# Substitutions in a nanobody against general stress protein 16O

The target is general stress protein 16O from Planctomycetia.

Target sequence: MSRQTAIAKLRAVLFQRRELIRSALRGDLHALRQLKNASGELADVALDSSDEEVSSQRAELESHELDAIDNALSRMNSGKFGNCEGCDKKIPLARLEILPFATLCIACQVKLENSGFADWTELTSSA

Starting nanobody sequence: QVQLVESGGGLVQPGGSLRLSCAASGITLRIASMGWYRQAPGKQRELVARSINPLTIDYADSVKGRFTISRDNDKSTVYLQMNSLKPEDTAVYYCNILLADVVRQTVSESWGQGTQVTVSS

Here is the predicted structure of the unmutated complex.
Amino acid sequence: MSRQTAIAKLRAVLFQRRELIRSALRGDLHALRQLKNASGELADVALDSSDEEVSSQRAELESHELDAIDNALSRMNSGKFGNCEGCDKKIPLARLEILPFATLCIACQVKLENSGFADWTELTSSA
Amino acid sequence: QVQLVESGGGLVQPGGSLRLSCAASGITLRIASMGWYRQAPGKQRELVARSINPLTIDYADSVKGRFTISRDNDKSTVYLQMNSLKPEDTAVYYCNILLADVVRQTVSESWGQGTQVTVSS
């Protein structure tokens, strides 16, 4: 399978997943509105918010994944998908199949983790 | 924390079938890669079936056409349907899930405790 064909397959997977996540996020946000409305009517709410906390945590994760998917799709459109931002070499397909939102190859990811930097942009800011 | 519980193993005669289940708690399966590995006595753990995403599923050559990996998103459960079982399929079968942290771009791995499958006449 060519690299271009494999990336096209990943694009299709990301489109499908984006729609699933959009639907899940809408449902989680709707659920949070229903909990807030019920809670507000019952006043002074020390209501046990474990359902609200679970729904809020899910919505955050869904929002982050949507952003990562949109970034990956944008990088596919601009021809930058799969190129390591640290060293500009191609990220192996095996890594992209597990982490389609990855922007660093394993070597650069390890370098970032070993450097004590808080974030990968410090490795690439001098470029 | 993530917990994986396998079930469905047991003793079966050659040509028989078993369905392994792996129930996951503390996560959703749609984020992670999932798979089944096995380890026979005195051998290294080997891949049996792995679903990296809905469009990329890998099977060991020795099980192709006989085993099918699947999942039930509503129950957070991964399955391995094993048909036409052979004595060489005897092993402990382990569920494996890879969890991707989207923000940090890291992968964490979780394993179940294993379920014994024994195929003998």

All structures here are computed, so every effect on binding is a prediction rather than a measurement.

## 1. Position 31

Changing the binder's isoleucine 31 to proline, in CDR1, is predicted to stabilize the complex. Ile31 only grazes the target's Arg17, and Pro31 has no lasting target contact, but binder Thr28 now rests against target Arg58 and Leu61. Proline restricts the backbone, so the benefit may come from shaping the loop. This design becomes the running best.

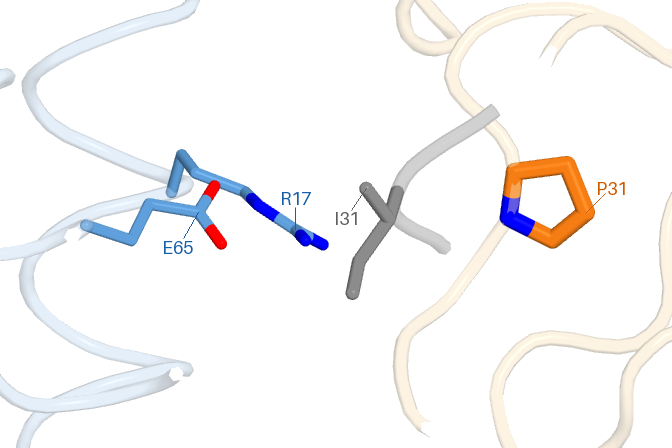
Isoleucine 31 to proline, with the old side chain in gray, the new one in orange, and target Arg17 and Glu65 in blue. These views use one predicted model apiece and draw its polar contacts as dashes; only those that persist from model to model count as bonds in the text.

## 2. Position 58

The substitution of aspartate 58 to asparagine, in the binder's CDR2, leaves predicted stability about the same. Neither side chain engages the target consistently, which may explain why removing the negative charge matters little. The running best keeps Asp58.

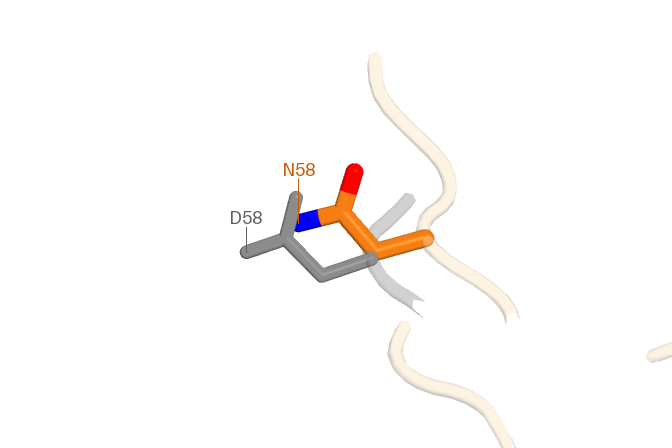
Aspartate 58 to asparagine, with no target residue near enough to show.

## 3. Position 29

In CDR1, leucine 29 to lysine is predicted to destabilize the complex severely. Binder Leu29 lies against Leu61 on a target helix, whereas the lysine variant cannot be placed reliably on the target. A charged side chain probably suits this hydrophobic contact poorly. Leu29 is retained.

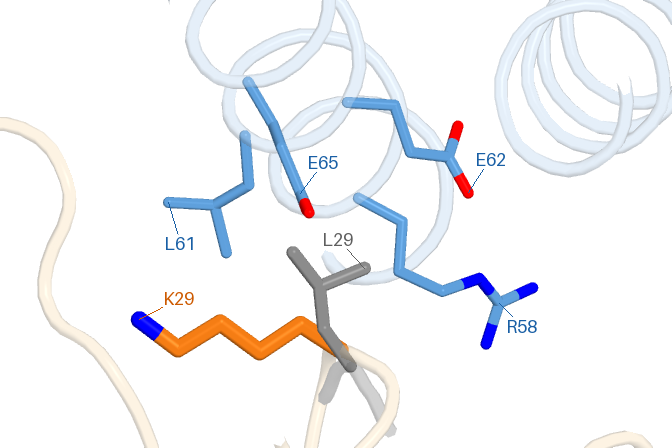
Leucine 29 to lysine, beside target Arg58, Leu61, Glu62 and Glu65.

## 4. Positions 55, 100 and 105

This design combines leucine 55 to lysine in CDR2 with alanine 100 to leucine and glutamine 105 to histidine in CDR3. Together they are predicted to destabilize the complex greatly, and none is kept.

In the running best, binder Leu55 meets target Ala12 and Val13, and binder Ala100 meets target Phe101. The binder's Gln105 sits against target Ala102 and hydrogen bonds to target Thr103 and, through its own backbone, Arg95. The variant has no dependable binding geometry. Charge at a nonpolar contact, added bulk or disrupted hydrogen bonds could each be responsible.

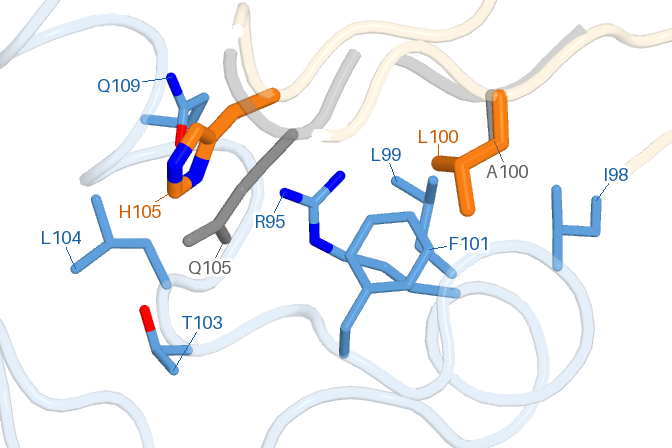
Glutamine 105 to histidine and alanine 100 to leucine, overlaid on the earlier pose near target Arg95, Phe101 and Thr103.

## 5. Positions 29, 100 and 107

Leucine 29 to arginine in CDR1, with alanine 100 to glycine and valine 107 to leucine in CDR3, is predicted to destabilize the complex sharply. The original residues all make nonpolar contacts: Leu29 with target Leu61, Ala100 with target Phe101, and Val107 with target Ile98 and Leu99. The variant's placement is uncertain. Arg29 echoes the positive charge tried in design 3, but its effect cannot be separated from the others. The running best stands.

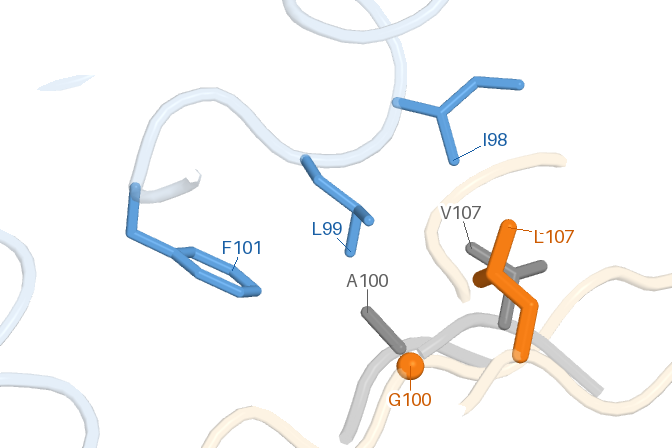
Valine 107 to leucine and alanine 100 to glycine, superimposed on the earlier pose beside target Ile98, Leu99 and Phe101.

## 6. Position 29

With leucine 29 to methionine in CDR1, the complex is predicted to be about as stable as before. Met29 trades the contact with target Leu61 for one with Leu20 and a backbone hydrogen bond to Arg17, while binder Thr28 loses target Arg58 and Leu61. These gains and losses may cancel. Set against lysine, methionine suggests that this position needs hydrophobic character more than one exact shape. The running best keeps leucine.

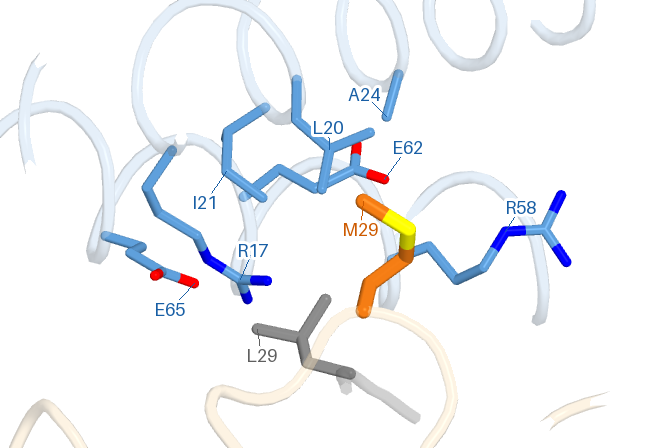
Leucine 29 to methionine, among target residues including Arg17, Leu20 and Arg58.

## 7. Position 103

Changing valine 103 to isoleucine in CDR3 is predicted to neither stabilize nor destabilize the complex appreciably. Both side chains lean on the target's His64, and the extra carbon finds no new partner. Either branched residue seems adequate, and Val103 stays.

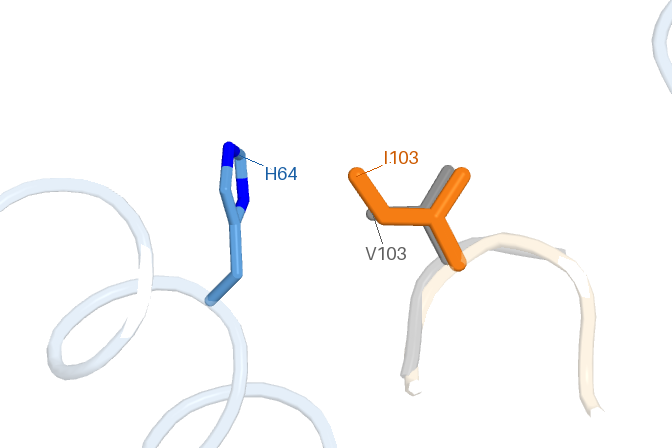
Valine 103 to isoleucine, next to target His64.

## 8. Position 52

The CDR2 substitution of isoleucine 52 to glycine is predicted to destabilize the complex by a wide margin. Binder Ile52 covers target Glu97 and Ile98, and without it no reliable bound arrangement emerges. Glycine removes the hydrophobic side chain and loosens the backbone, either of which could account for the loss. The substitution is dropped.

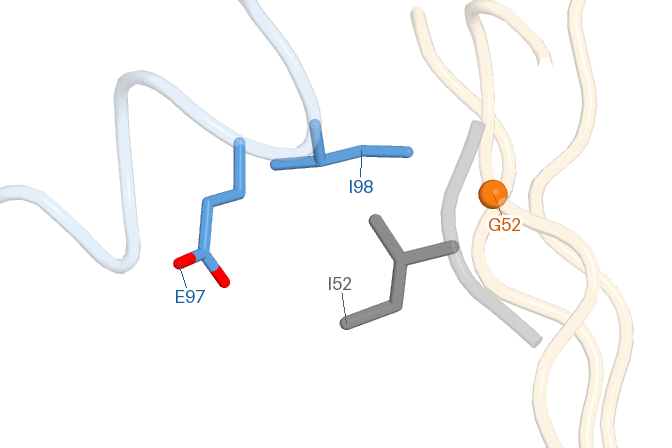
Isoleucine 52 to glycine, facing target Glu97 and Ile98.

## 9. Positions 29, 102 and 103

Here leucine 29 to serine in CDR1 accompanies valine 102 to isoleucine and valine 103 to proline in CDR3. The set is predicted to destabilize the complex strongly and is not carried forward.

Beforehand, binder Leu29 contacts target Leu61, Val102 contacts target Glu65 and Phe101, and Val103 contacts target His64. The variant cannot be positioned with confidence. Small, polar serine may give up hydrophobic contact, while the other two may crowd or bend CDR3, but no single cause is isolated.

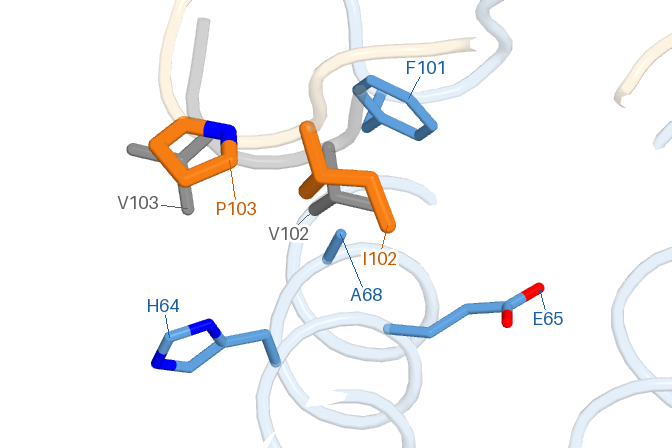
Valine 102 to isoleucine and valine 103 to proline, with target His64, Glu65, Ala68 and Phe101.

## 10. Position 106

Threonine 106 to serine, in CDR3, has essentially no effect on predicted stability. Binder Thr106 only brushes target Leu99 and Glu113, and Ser106 keeps just the faint contact with Leu99. The lost methyl group appears to contribute little. The running best is unchanged.

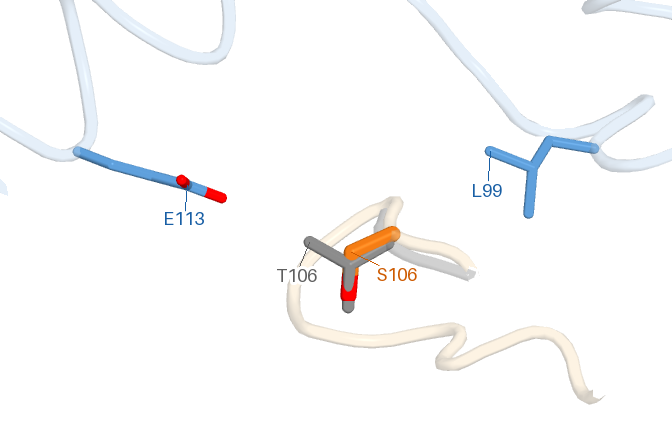
Threonine 106 to serine, near target Leu99 and Glu113.

## 11. Positions 30, 33 and 58

Arginine 30 to isoleucine and serine 33 to glycine in CDR1, together with aspartate 58 to asparagine in CDR2, are predicted to stabilize the complex. All three enter the running best.

Binder Arg30 holds a positive charge close to the target's Arg17. Ile30 instead forms a backbone hydrogen bond to Arg17 and nestles against target Leu20 and Ile21. Relief of repulsion and new hydrophobic contact plausibly outweigh two lost contacts, binder Thr28 with target Leu61 and binder Ile52 with target Glu97. Positions 33 and 58 have no persistent target contact before or after, and Asn58 alone is neutral in design 2. Even so, the contributions of Ile30 and Gly33 remain unseparated.

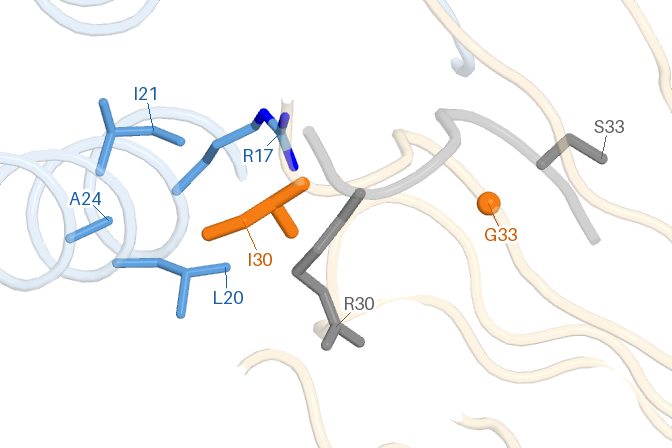
Arginine 30 to isoleucine and serine 33 to glycine, with target Arg17, Leu20, Ile21 and Ala24.

## 12. Position 100

In CDR3, alanine 100 to threonine is predicted to stabilize the complex. Where Ala100 touches target Phe101, Thr100 lies against target Leu99, and binder Pro54 gains a contact with target Leu20. A compact, branched side chain may fill the space beside this target loop better without disturbing CDR2. Thr100 is carried forward.

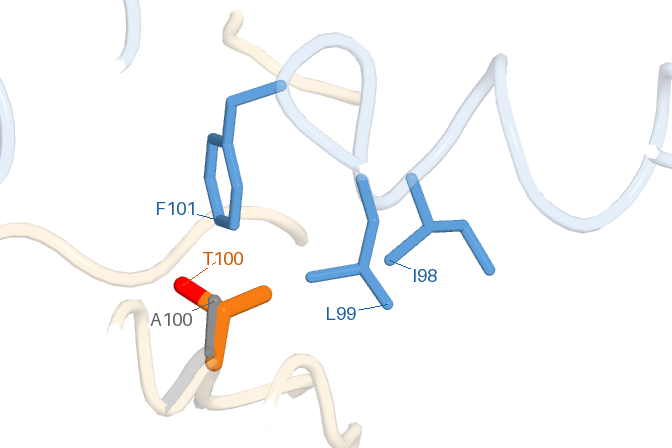
Alanine 100 to threonine, alongside target Ile98, Leu99 and Phe101.

## 13. Position 28

Converting threonine 28 to glutamate in CDR1 is predicted to make the complex more stable. Both residues contact target Arg58 and Leu61, and elsewhere binder Thr56 now reaches target Glu97. A negative charge near Arg58 could be favorable, but no salt bridge is modeled, so the contacts explain the gain only in part. Glu28 joins the running best.

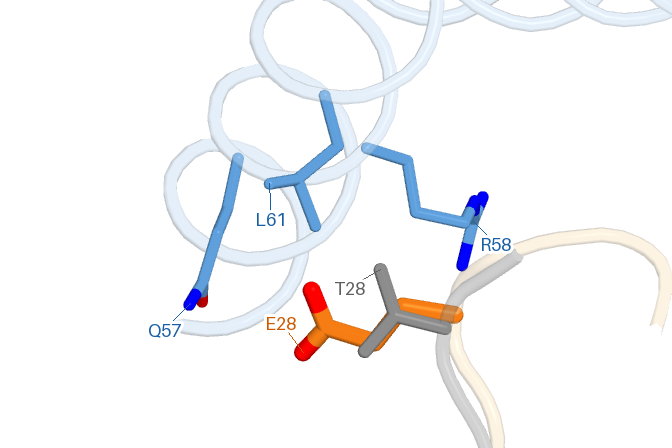
Threonine 28 to glutamate, beside target Gln57, Arg58 and Leu61.

## 14. Positions 54, 104 and 107

Proline 54 to leucine in CDR2 is combined with arginine 104 to proline and valine 107 to glycine in CDR3. These substitutions are predicted to destabilize the complex severely, and all are discarded.

In the running best, binder Pro54 meets target Gln16 and Leu20, and Val107 meets target Ile98 and Leu99. Binder Arg104 forms a salt bridge with target Glu113 and a backbone hydrogen bond with Gln109. No trustworthy pose is found for the variant. Pro104 cannot form the salt bridge, Gly107 has no side chain to bury, and Leu54 may reshape CDR2, so the damage could be shared.

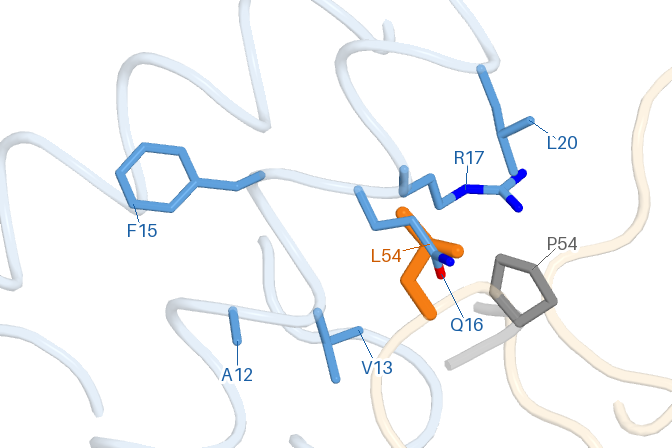
Proline 54 to leucine, laid over the earlier pose near target Val13, Gln16, Arg17 and Leu20.

## 15. Position 30

The CDR1 substitution of isoleucine 30 to proline is predicted to destabilize the complex. Pro30 preserves the backbone hydrogen bond to target Arg17 and the contacts with Leu20 and Ile21. The losses appear in CDR2: binder Ile52 leaves target Ile98, and binder Asn53 loses both its contact with target Arg17 and its hydrogen bond to the Glu97 backbone. Proline here may shift how the neighboring loop sits. Ile30 remains.

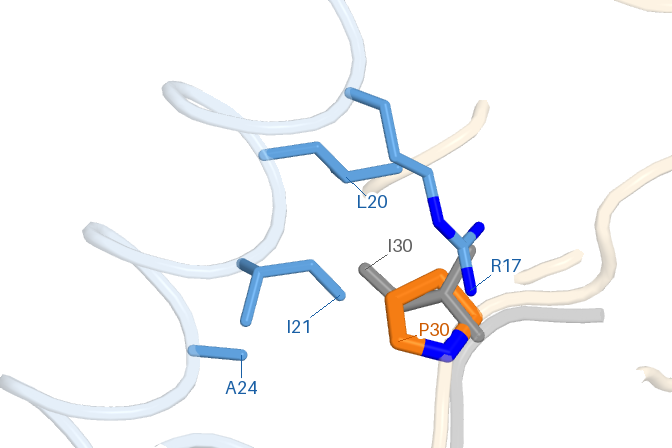
Isoleucine 30 to proline, against target Arg17, Leu20, Ile21 and Ala24.

## 16. Position 100

Changing threonine 100 to tyrosine in CDR3 is predicted to destabilize the complex greatly. Tyr100 keeps the contact with target Leu99, adds Arg17 and Phe101, and hydrogen bonds to the Ile98 backbone. However, binder Asn53 loses its own contact with Arg17 and its bond to that backbone, and binder Pro54 parts from target Leu20. The large ring appears to win its contacts by displacing CDR2. The running best keeps Thr100.

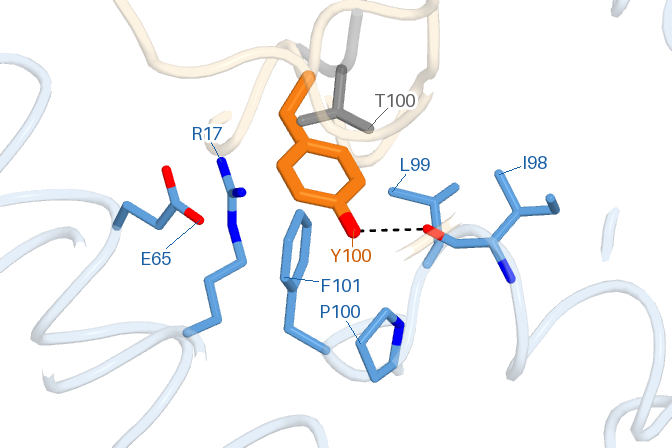
Threonine 100 to tyrosine, among target residues including Arg17, Ile98, Leu99 and Phe101.

## 17. Position 100

At the same site, threonine 100 to proline is predicted to destabilize the complex. The firm contact with target Leu99 gives way to glancing ones with Arg17, Leu99 and Phe101. Binder Pro31 gains a backbone hydrogen bond to target Arg17, but binder Asn53 and Pro54 suffer the same losses as with tyrosine. Looser local contact and a disturbed CDR2 probably outweigh that bond, and proline is not adopted.

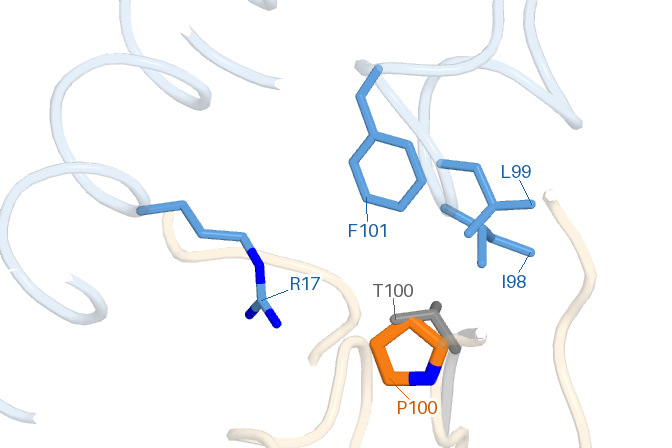
Threonine 100 to proline, with target Arg17, Ile98, Leu99 and Phe101.

## Final design and target preferences

Design 13 is the best overall, with a confidently modeled interface and a complex predicted to be far more stable than the starting one. It carries threonine 28 to glutamate, arginine 30 to isoleucine, isoleucine 31 to proline, serine 33 to glycine, aspartate 58 to asparagine and alanine 100 to threonine.

Final sequence: QVQLVESGGGLVQPGGSLRLSCAASGIELIPAGMGWYRQAPGKQRELVARSINPLTINYADSVKGRFTISRDNDKSTVYLQMNSLKPEDTAVYYCNILLTDVVRQTVSESWGQGTQVTVSS

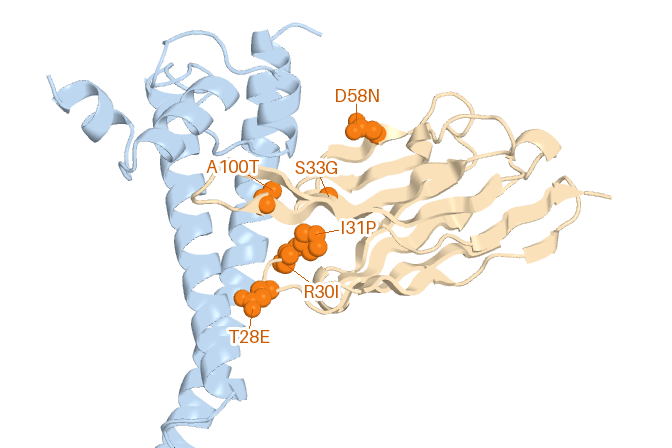
The whole final complex, with the target in pale blue, the binder in pale orange and the substituted side chains as orange spheres.

In CDR1, the predictions favor hydrophobic side chains against the target's helices: leucine or methionine at position 29, and isoleucine at 30 beside target Leu20 and Ile21. They also favor glutamate at 28, near target Arg58, and proline at 31.

Around the target's Glu97 to Phe101 stretch, the favored binder presents nonpolar Ile52, Leu98, Val102 and Val107, with a compact threonine at 100. Its Pro54 and Leu55 cover the helix bearing target Gln16. Polar residues complete the modeled interface: binder Asn53 bonds to the backbone of target Glu97 and Ile98, Gln105 bonds to target Thr103, and Arg104 pairs with target Glu113. Several of these are changed only in groups or not at all, so their individual importance is inferred. Binder positions 58, 103 and 106 tolerate conservative substitutions.

The predictions disfavor positive charge at binder position 29 and probably 30, removal of the side chain at 52, proline at 30 or 100, and a bulky tyrosine at 100. They favor new contacts that leave CDR2 seated on the target.